User: The target is the twitching motility protein PilT from Magnetobacterium: MNKYLLDTNILGYIEMRDAPNHKNIEKRLAGLNDEDEIYVSILAIYEMYYGASRCTPENRSKMLSMIESIKKRFIILPLQEEGAEVYGRLKTIYEEKIGISKKEITKHNIDFILAASAITAKAILVSNDALFENIQRIYPKLKLENWVKVIGSFAK

The starting design is a 71-residue minibinder: MVRIFIDQLVLDMVEPGESMFVRLKGDDGKIYRAFIERDKDSADFFLRLMNGHVYPVDTEKLTAITDPDAR

Folding the sequences together gives this model.
Amino acid sequence: MNKYLLDTNILGYIEMRDAPNHKNIEKRLAGLNDEDEIYVSILAIYEMYYGASRCTPENRSKMLSMIESIKKRFIILPLQEEGAEVYGRLKTIYEEKIGISKKEITKHNIDFILAASAITAKAILVSNDALFENIQRIYPKLKLENWVKVIGSFAK
Amino acid sequence: MVRIFIDQLVLDMVEPGESMFVRLKGDDGKIYRAFIERDKDSADFFLRLMNGHVYPVDTEKLTAITDPDAR
Repeated sequence: MNKYLLDTNILGYIEMRDAPNHKNIEKRLAGLNDEDEIYVSILAIYEMYYGASRCTPENRSKMLSMIESIKKRFIILPLQEEGAEVYGRLKTIYEEKIGISKKEITKHNIDFILAASAITAKAILVSNDALFENIQRIYPKLKLENWVKVIGSFAK
Repeated sequence: MVRIFIDQLVLDMVEPGESMFVRLKGDDGKIYRAFIERDKDSADFFLRLMNGHVYPVDTEKLTAITDPDAR
């Protein structure tokens, strides 16, 4: 049994049938075992509510319905307290090995929390963001897959 | 033959020509991963299972009837 944790971009690609990478994501989903679990982080829910609060009342209603749909279609993964220590370690190691400034790394706080959540939950993080490849290189316990990668071709 | 239950909220959100990844319960107690697809021309709903098989959605009963012997 594998646990998969989707980042927000991958979730968007799953929902959009005509997205350029949707076919590869469908193939990957079809290849999962019946007992495998697919999670969406509570962090994605947080970001979606922020997006909703910024919308006109009409669009807010649509976004709230999408959030409820996500909760019904996916398992929502909460943050674990154990992830807090991992989060601090990941950021510190990343600063030391990559040489990124404190100001610049702070722009990625949510991403480091997501990585720590995946590690703590023993889940495979599903993302196309290069940041997570860098994190995996310095912290190999992060399991990472890219479901939007186009085999043998470049973007049109 | 398995009856798969579909949530009205999900159907309400899928526009013609769109699809939505879903996790649905069958009357056998199992969870089925699938896509709800809506035809762009007819606006009819279809359930596509991960094995590629496609079944019409009964929007009045909120179900799709699958054939366990389908290939």

How does it sit?

Advisor: Every structure and binding verdict here comes from computation rather than experiment. The binder's first helix lays Leu9 and Met13 against the target helix spanning Ser65 to Arg73, while binder Asp7 forms a salt bridge with target Lys72. On the binder's second strand, Phe21 nestles among target Ile14, Leu29, Ile38 and Phe74. Its third strand and a loop cover the target from Glu26 to Asn33.

User: Binder Glu18 grazes target Arg17, and binder Phe35 rests on target Glu26 and Leu29. How does E18D+F35H look for binding?

Advisor: Poor; predicted binding deteriorates. No reliable pose emerges. Histidine may cover Leu29 less well, but the two replacements cannot be separated.

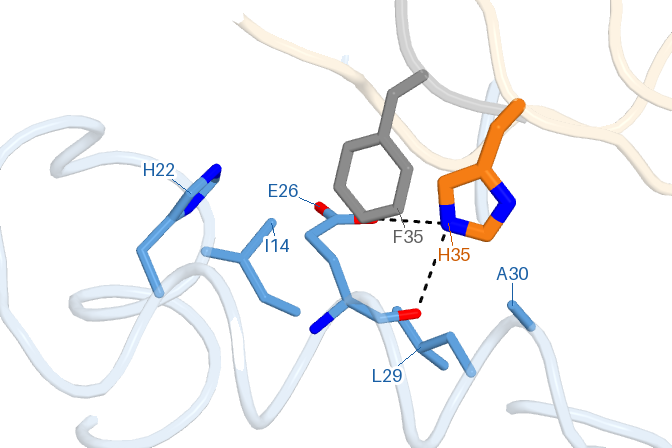
F35H near target Glu26 and Leu29, with the old side chain gray, the new orange and target residues blue. Only one of the repeated predictions is pictured each time, with dashes for its possible hydrogen bonds; only those that persist from model to model count as bonds in the text.

User: Gly17, on the binder's second strand, brushes target Arg17. Is G17D a downgrade?

Advisor: No, essentially a lateral move in the predictions. Aspartate finds no lasting partner, and the starting sequence remains the working design.

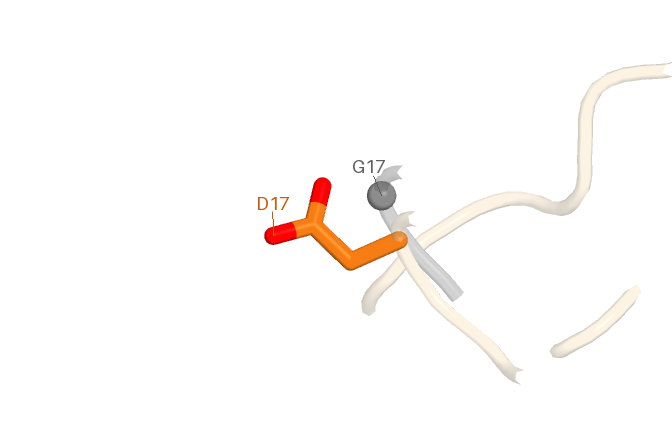
G17D, with no target residue close enough to draw.

User: Val10, on the binder's first helix, hardly reaches target Arg73. Is complex formation favoured or disfavoured by V10F?

Advisor: Favoured, as modelled, so it enters the working design. Phe10 lies against target Ser69, Lys72 and Arg73, although binder Leu9 leaves Lys72. The ring probably covers the hydrocarbon stems of those basic side chains.

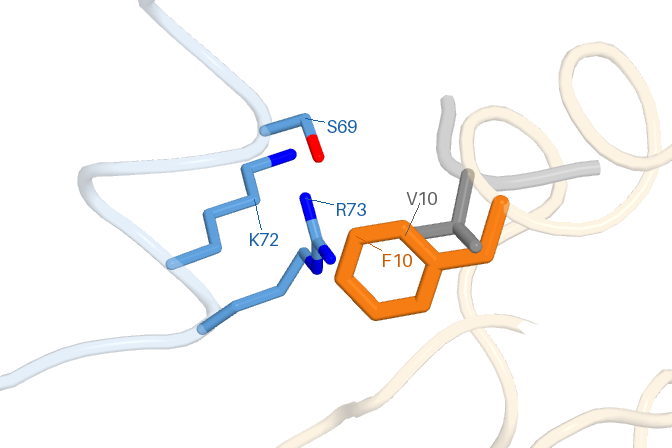
V10F beside target Ser69, Lys72 and Arg73.

User: Binder Arg33, on the third strand, hydrogen-bonds to the target backbone at Asn33 and Asp36 and touches Asp34; binder loop residue Ser42 has no stable contact. Is R33S+S42T stronger or weaker?

Advisor: Stronger, by prediction, and both carry forward. Neither new residue holds the target, but the pose shifts: binder Leu9, Met13 and Phe21 gain packing while some other contacts lapse. Removing the long arginine may allow this, though neither replacement is tested alone.

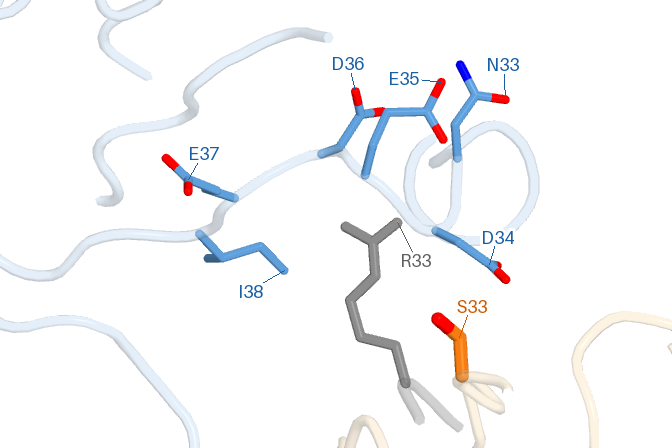
R33S near target Asn33, Asp34 and Asp36.

User: Binder Phe10 now touches target Lys72 and Arg73, and third-strand Glu37 forms a salt bridge with target Arg17. Would F10P+E37L strengthen the grip?

Advisor: No, it weakens the predicted grip. Pro10 only skims Lys72, and Leu37 touches Arg17 without pairing charges. Proline may also distort the helix, but the blame cannot be divided.

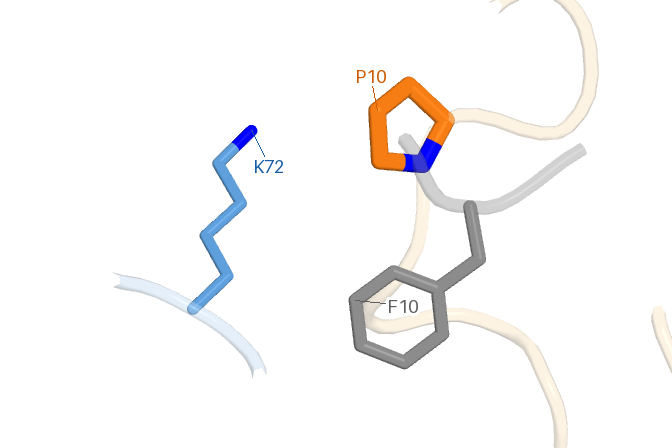
F10P near target Lys72, with the old binder laid onto the new pose.

User: Starting from those same contacts, how does F10W+E37F look?

Advisor: Very poor; computed binding deteriorates sharply. Trp10 retains only target Arg73, Phe37 has no steady partner, and binder Leu9 and Met13 lose packing. Tryptophan may be too bulky for the helix to lie flush.

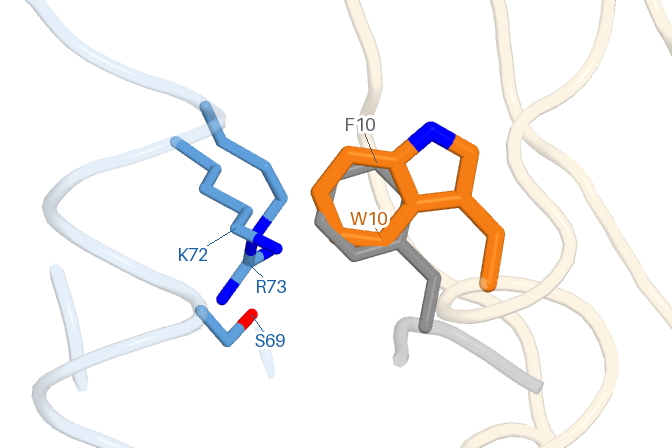
F10W beside target Ser69, Lys72 and Arg73.

User: Binder Met20, on the second strand, shares target Arg73 with Phe10. Is F10Y+M20V a downgrade?

Advisor: Yes, a predicted downgrade. Both new residues touch Arg73, but Tyr10 misses target Lys72, and binder Met13 leaves target Ser65 and Met66. Either the added hydroxyl or the shorter valine could be responsible.

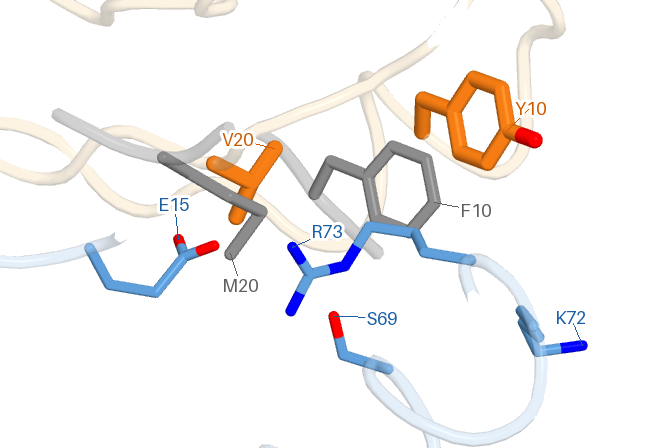
F10Y+M20V near target Glu15, Ser69, Lys72 and Arg73.

User: Binder Arg3 and Gly26, on the first and second strands, make no lasting target contact. Does R3K+G26A favour complex formation?

Advisor: It disfavours it in the model. Neither new residue engages the target, so the contacts offer no explanation.

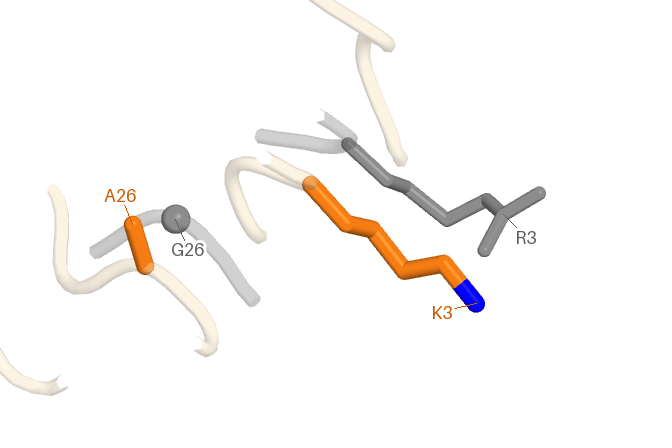
R3K+G26A, with no target residue within drawing range.

User: Ile31, on the binder's third strand, leans on target Asp34. Is the I31E variant stronger or weaker?

Advisor: Weaker, as computed. Glu31 scarcely meets Asp34, perhaps because like charges repel. Binder Glu18 and Ser19 gain polar contacts, but Leu9, Met13 and Phe21 lose some packing.

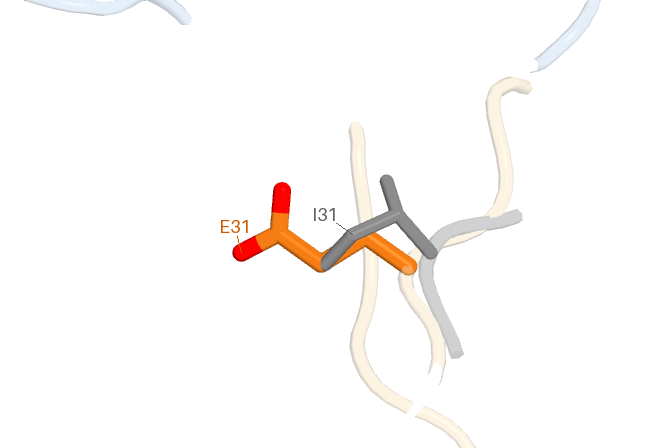
I31E, with the old binder laid onto the new pose and no target residue near enough to draw.

User: Binder Ser33 has no steady partner, while its loop residue Met50 rests on target Leu29 and Ala30. Would S33L+M50Q strengthen the grip?

Advisor: Yes, predicted binding strengthens, and both join the working design. In a shifted pose, Leu33 packs against target Asp34 and makes a backbone hydrogen bond with it. Gln50 hydrogen-bonds to the target backbone at Leu29, Ala30 and Leu32. An amide plausibly suits the exposed carbonyls where that helix ends, though neither replacement can claim sole credit.

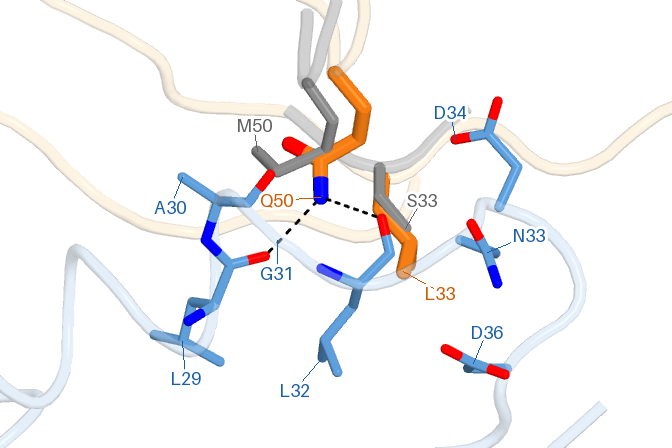
S33L+M50Q near target Leu29, Ala30, Leu32 and Asp34, with the old binder laid onto the new pose.

User: Given binder Leu33's hold on target Asp34, how does L33I look?

Advisor: Very poor; modelled binding falls steeply. Ile33 touches target Leu32 instead, the Asp34 bond disappears, and binder Arg23 and Gln50 lose contacts. Branching next to the backbone may change how the strand sits.

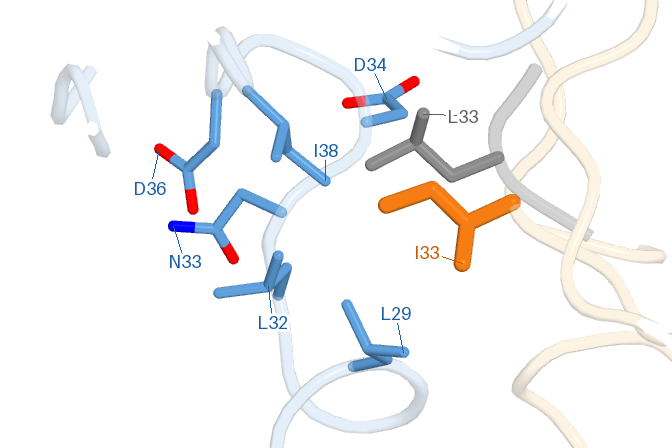
L33I near target Leu32, Asp34 and Ile38.

User: Binder Arg23, on the second strand, lies against target Arg73 and Ile75, with Leu33 still on target Asp34. Is R23F+L33I a downgrade?

Advisor: Yes, a large predicted one. There is no trustworthy pose to interpret. L33I is already damaging alone, so the effect of Phe23 is unclear.

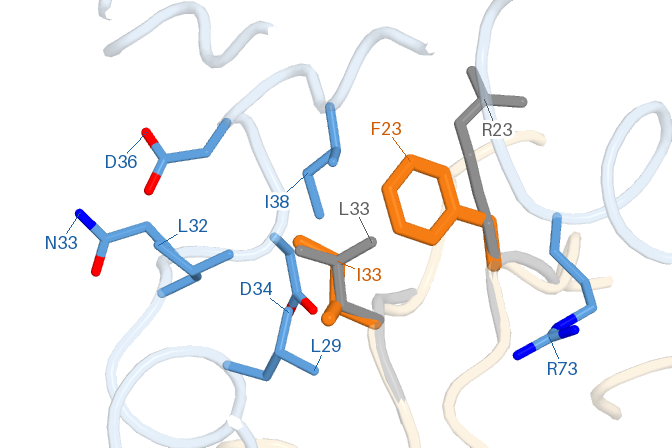
R23F+L33I laid onto the earlier design's pose, near target Asp34, Ile38 and Arg73.

User: Binder Glu37 has no stable target contact in the current pose. Is complex formation favoured or disfavoured by E37L alone?

Advisor: Favoured, the model says, and the working design takes it up. Leu37 has no stable contact either, so the contacts do not explain the gain. One possibility is relief of repulsion from target Glu26, which lies near Glu37 in the starting design.

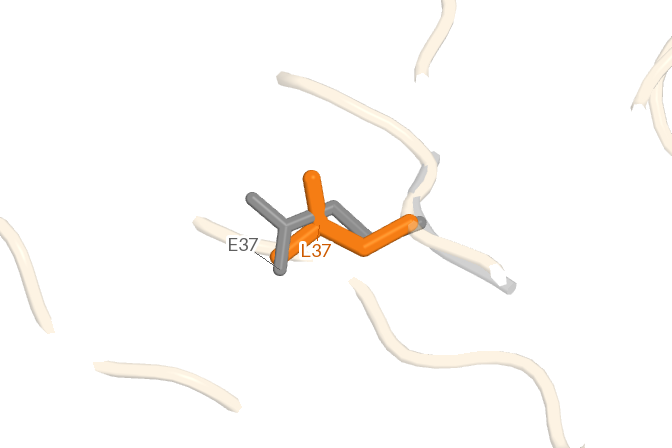
E37L, with no target residue close enough to show.

User: Binder Phe21 sits among target Leu29, Ile38 and Phe74, with a backbone hydrogen bond to Arg73. Is F21I stronger or weaker?

Advisor: Far weaker, by prediction. Ile21 keeps the bond and touches Leu29 and Phe74, but no longer reaches Ile38. The smaller side chain probably underfills this hydrophobic pocket.

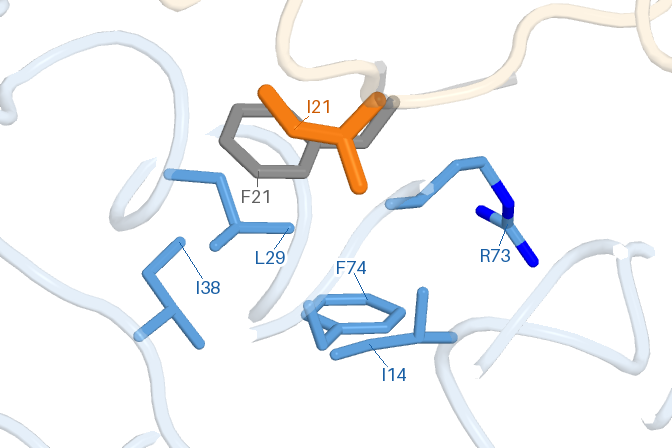
F21I among target Leu29, Ile38, Arg73 and Phe74.

User: Binder Met13 lies along target Met66 and Ser69. Would M13V strengthen the grip?

Advisor: No, the expected grip weakens greatly. Val13 trades Ser69 for target Ser65, and binder Leu33 and Gln50 each lose hydrogen bonding. Valine is short and less suited to helices, so it may unsettle the wider interface.

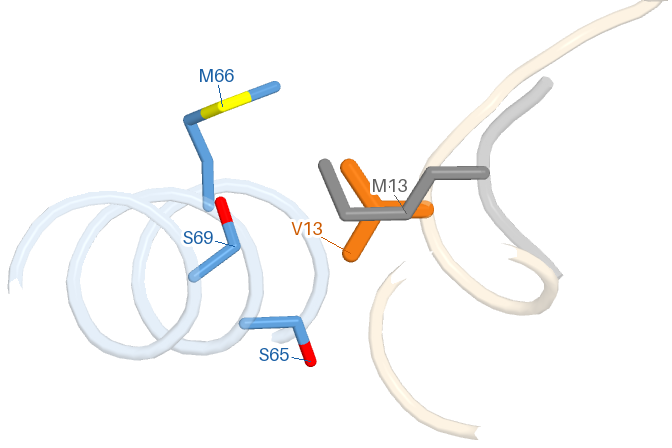
M13V beside target Ser65, Met66 and Ser69.

User: With binder Arg23 on target Arg73 and Ile75, and binder Leu33 on target Asp34, how does R23Q+L33Y look?

Advisor: Very poor; predicted binding drops substantially. Gln23 loses Ile75, while Tyr33 abandons Asp34 for target Asp36 and Ile38, bonding to the Asp36 backbone. These new contacts apparently fail to compensate, and either replacement could be at fault.

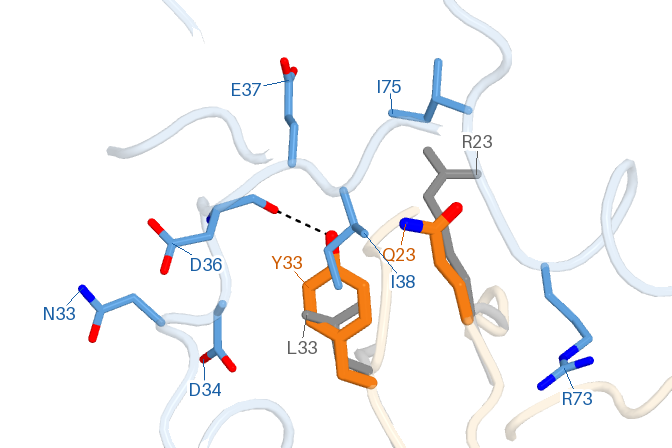
R23Q+L33Y near target Asp34, Asp36, Ile38, Arg73 and Ile75.

User: Binder Ile31 just brushes target Asp34, and binder Phe35 covers target Glu26, Leu29 and Ala30. Is I31K+F35S a downgrade?

Advisor: Yes, a severe one in the predictions, with no dependable pose. Losing the ring is a plausible cause, since the variant containing F35H also lacks a clear pose, but neither variant isolates that position.

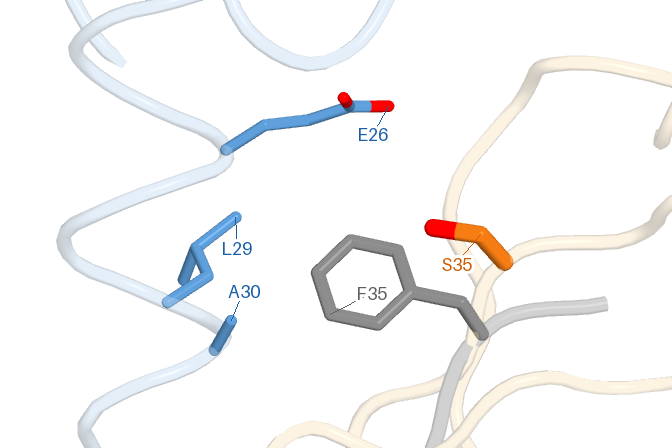
F35S laid onto the earlier design's pose, near target Glu26, Leu29 and Ala30.

User: Which design comes out best, and what does this target want?

Advisor: The best carries V10F+R33L+E37L+S42T+M50Q, with a confidently modelled interface and far better predicted binding than the start: MVRIFIDQLFLDMVEPGESMFVRLKGDDGKIYLAFILRDKDTADFFLRLQNGHVYPVDTEKLTAITDPDAR

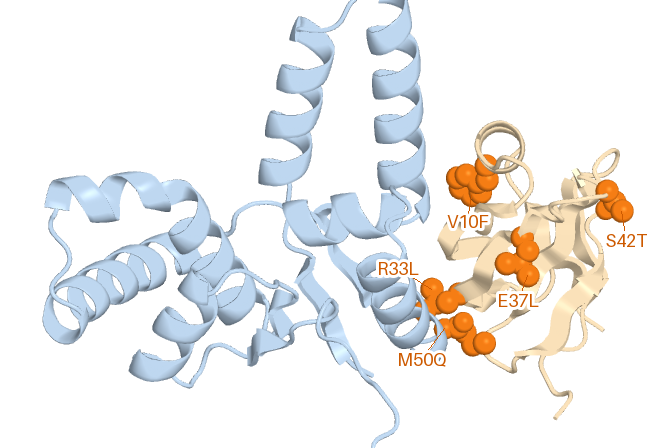
The whole final complex, with the target pale blue, the binder pale orange and side chains that differ from the start as orange spheres.

The predictions favour well-fitted hydrophobic packing edged by hydrogen bonds to the target backbone. On the binder's helix, that means phenylalanine at position 10 against target Lys72 and Arg73, and long, flexible Met13 against target Met66 and Ser69. On the strands, it means aromatic Phe21 in the pocket of target Leu29, Ile38 and Phe74, and leucine at 33 beside target Asp34. Leucine is also preferred to glutamate at binder position 37, without direct contact.

Paired replacements give less certain support to binder Arg23 reaching target Ile75, binder Phe35 covering target Leu29, and the amide of binder Gln50 at the end of that target helix.

The predictions argue against β-branched replacements at binder positions 13, 21 and 33, and against an acid at 31. More tentatively, avoid proline or larger rings at 10, and smaller polar side chains at 35.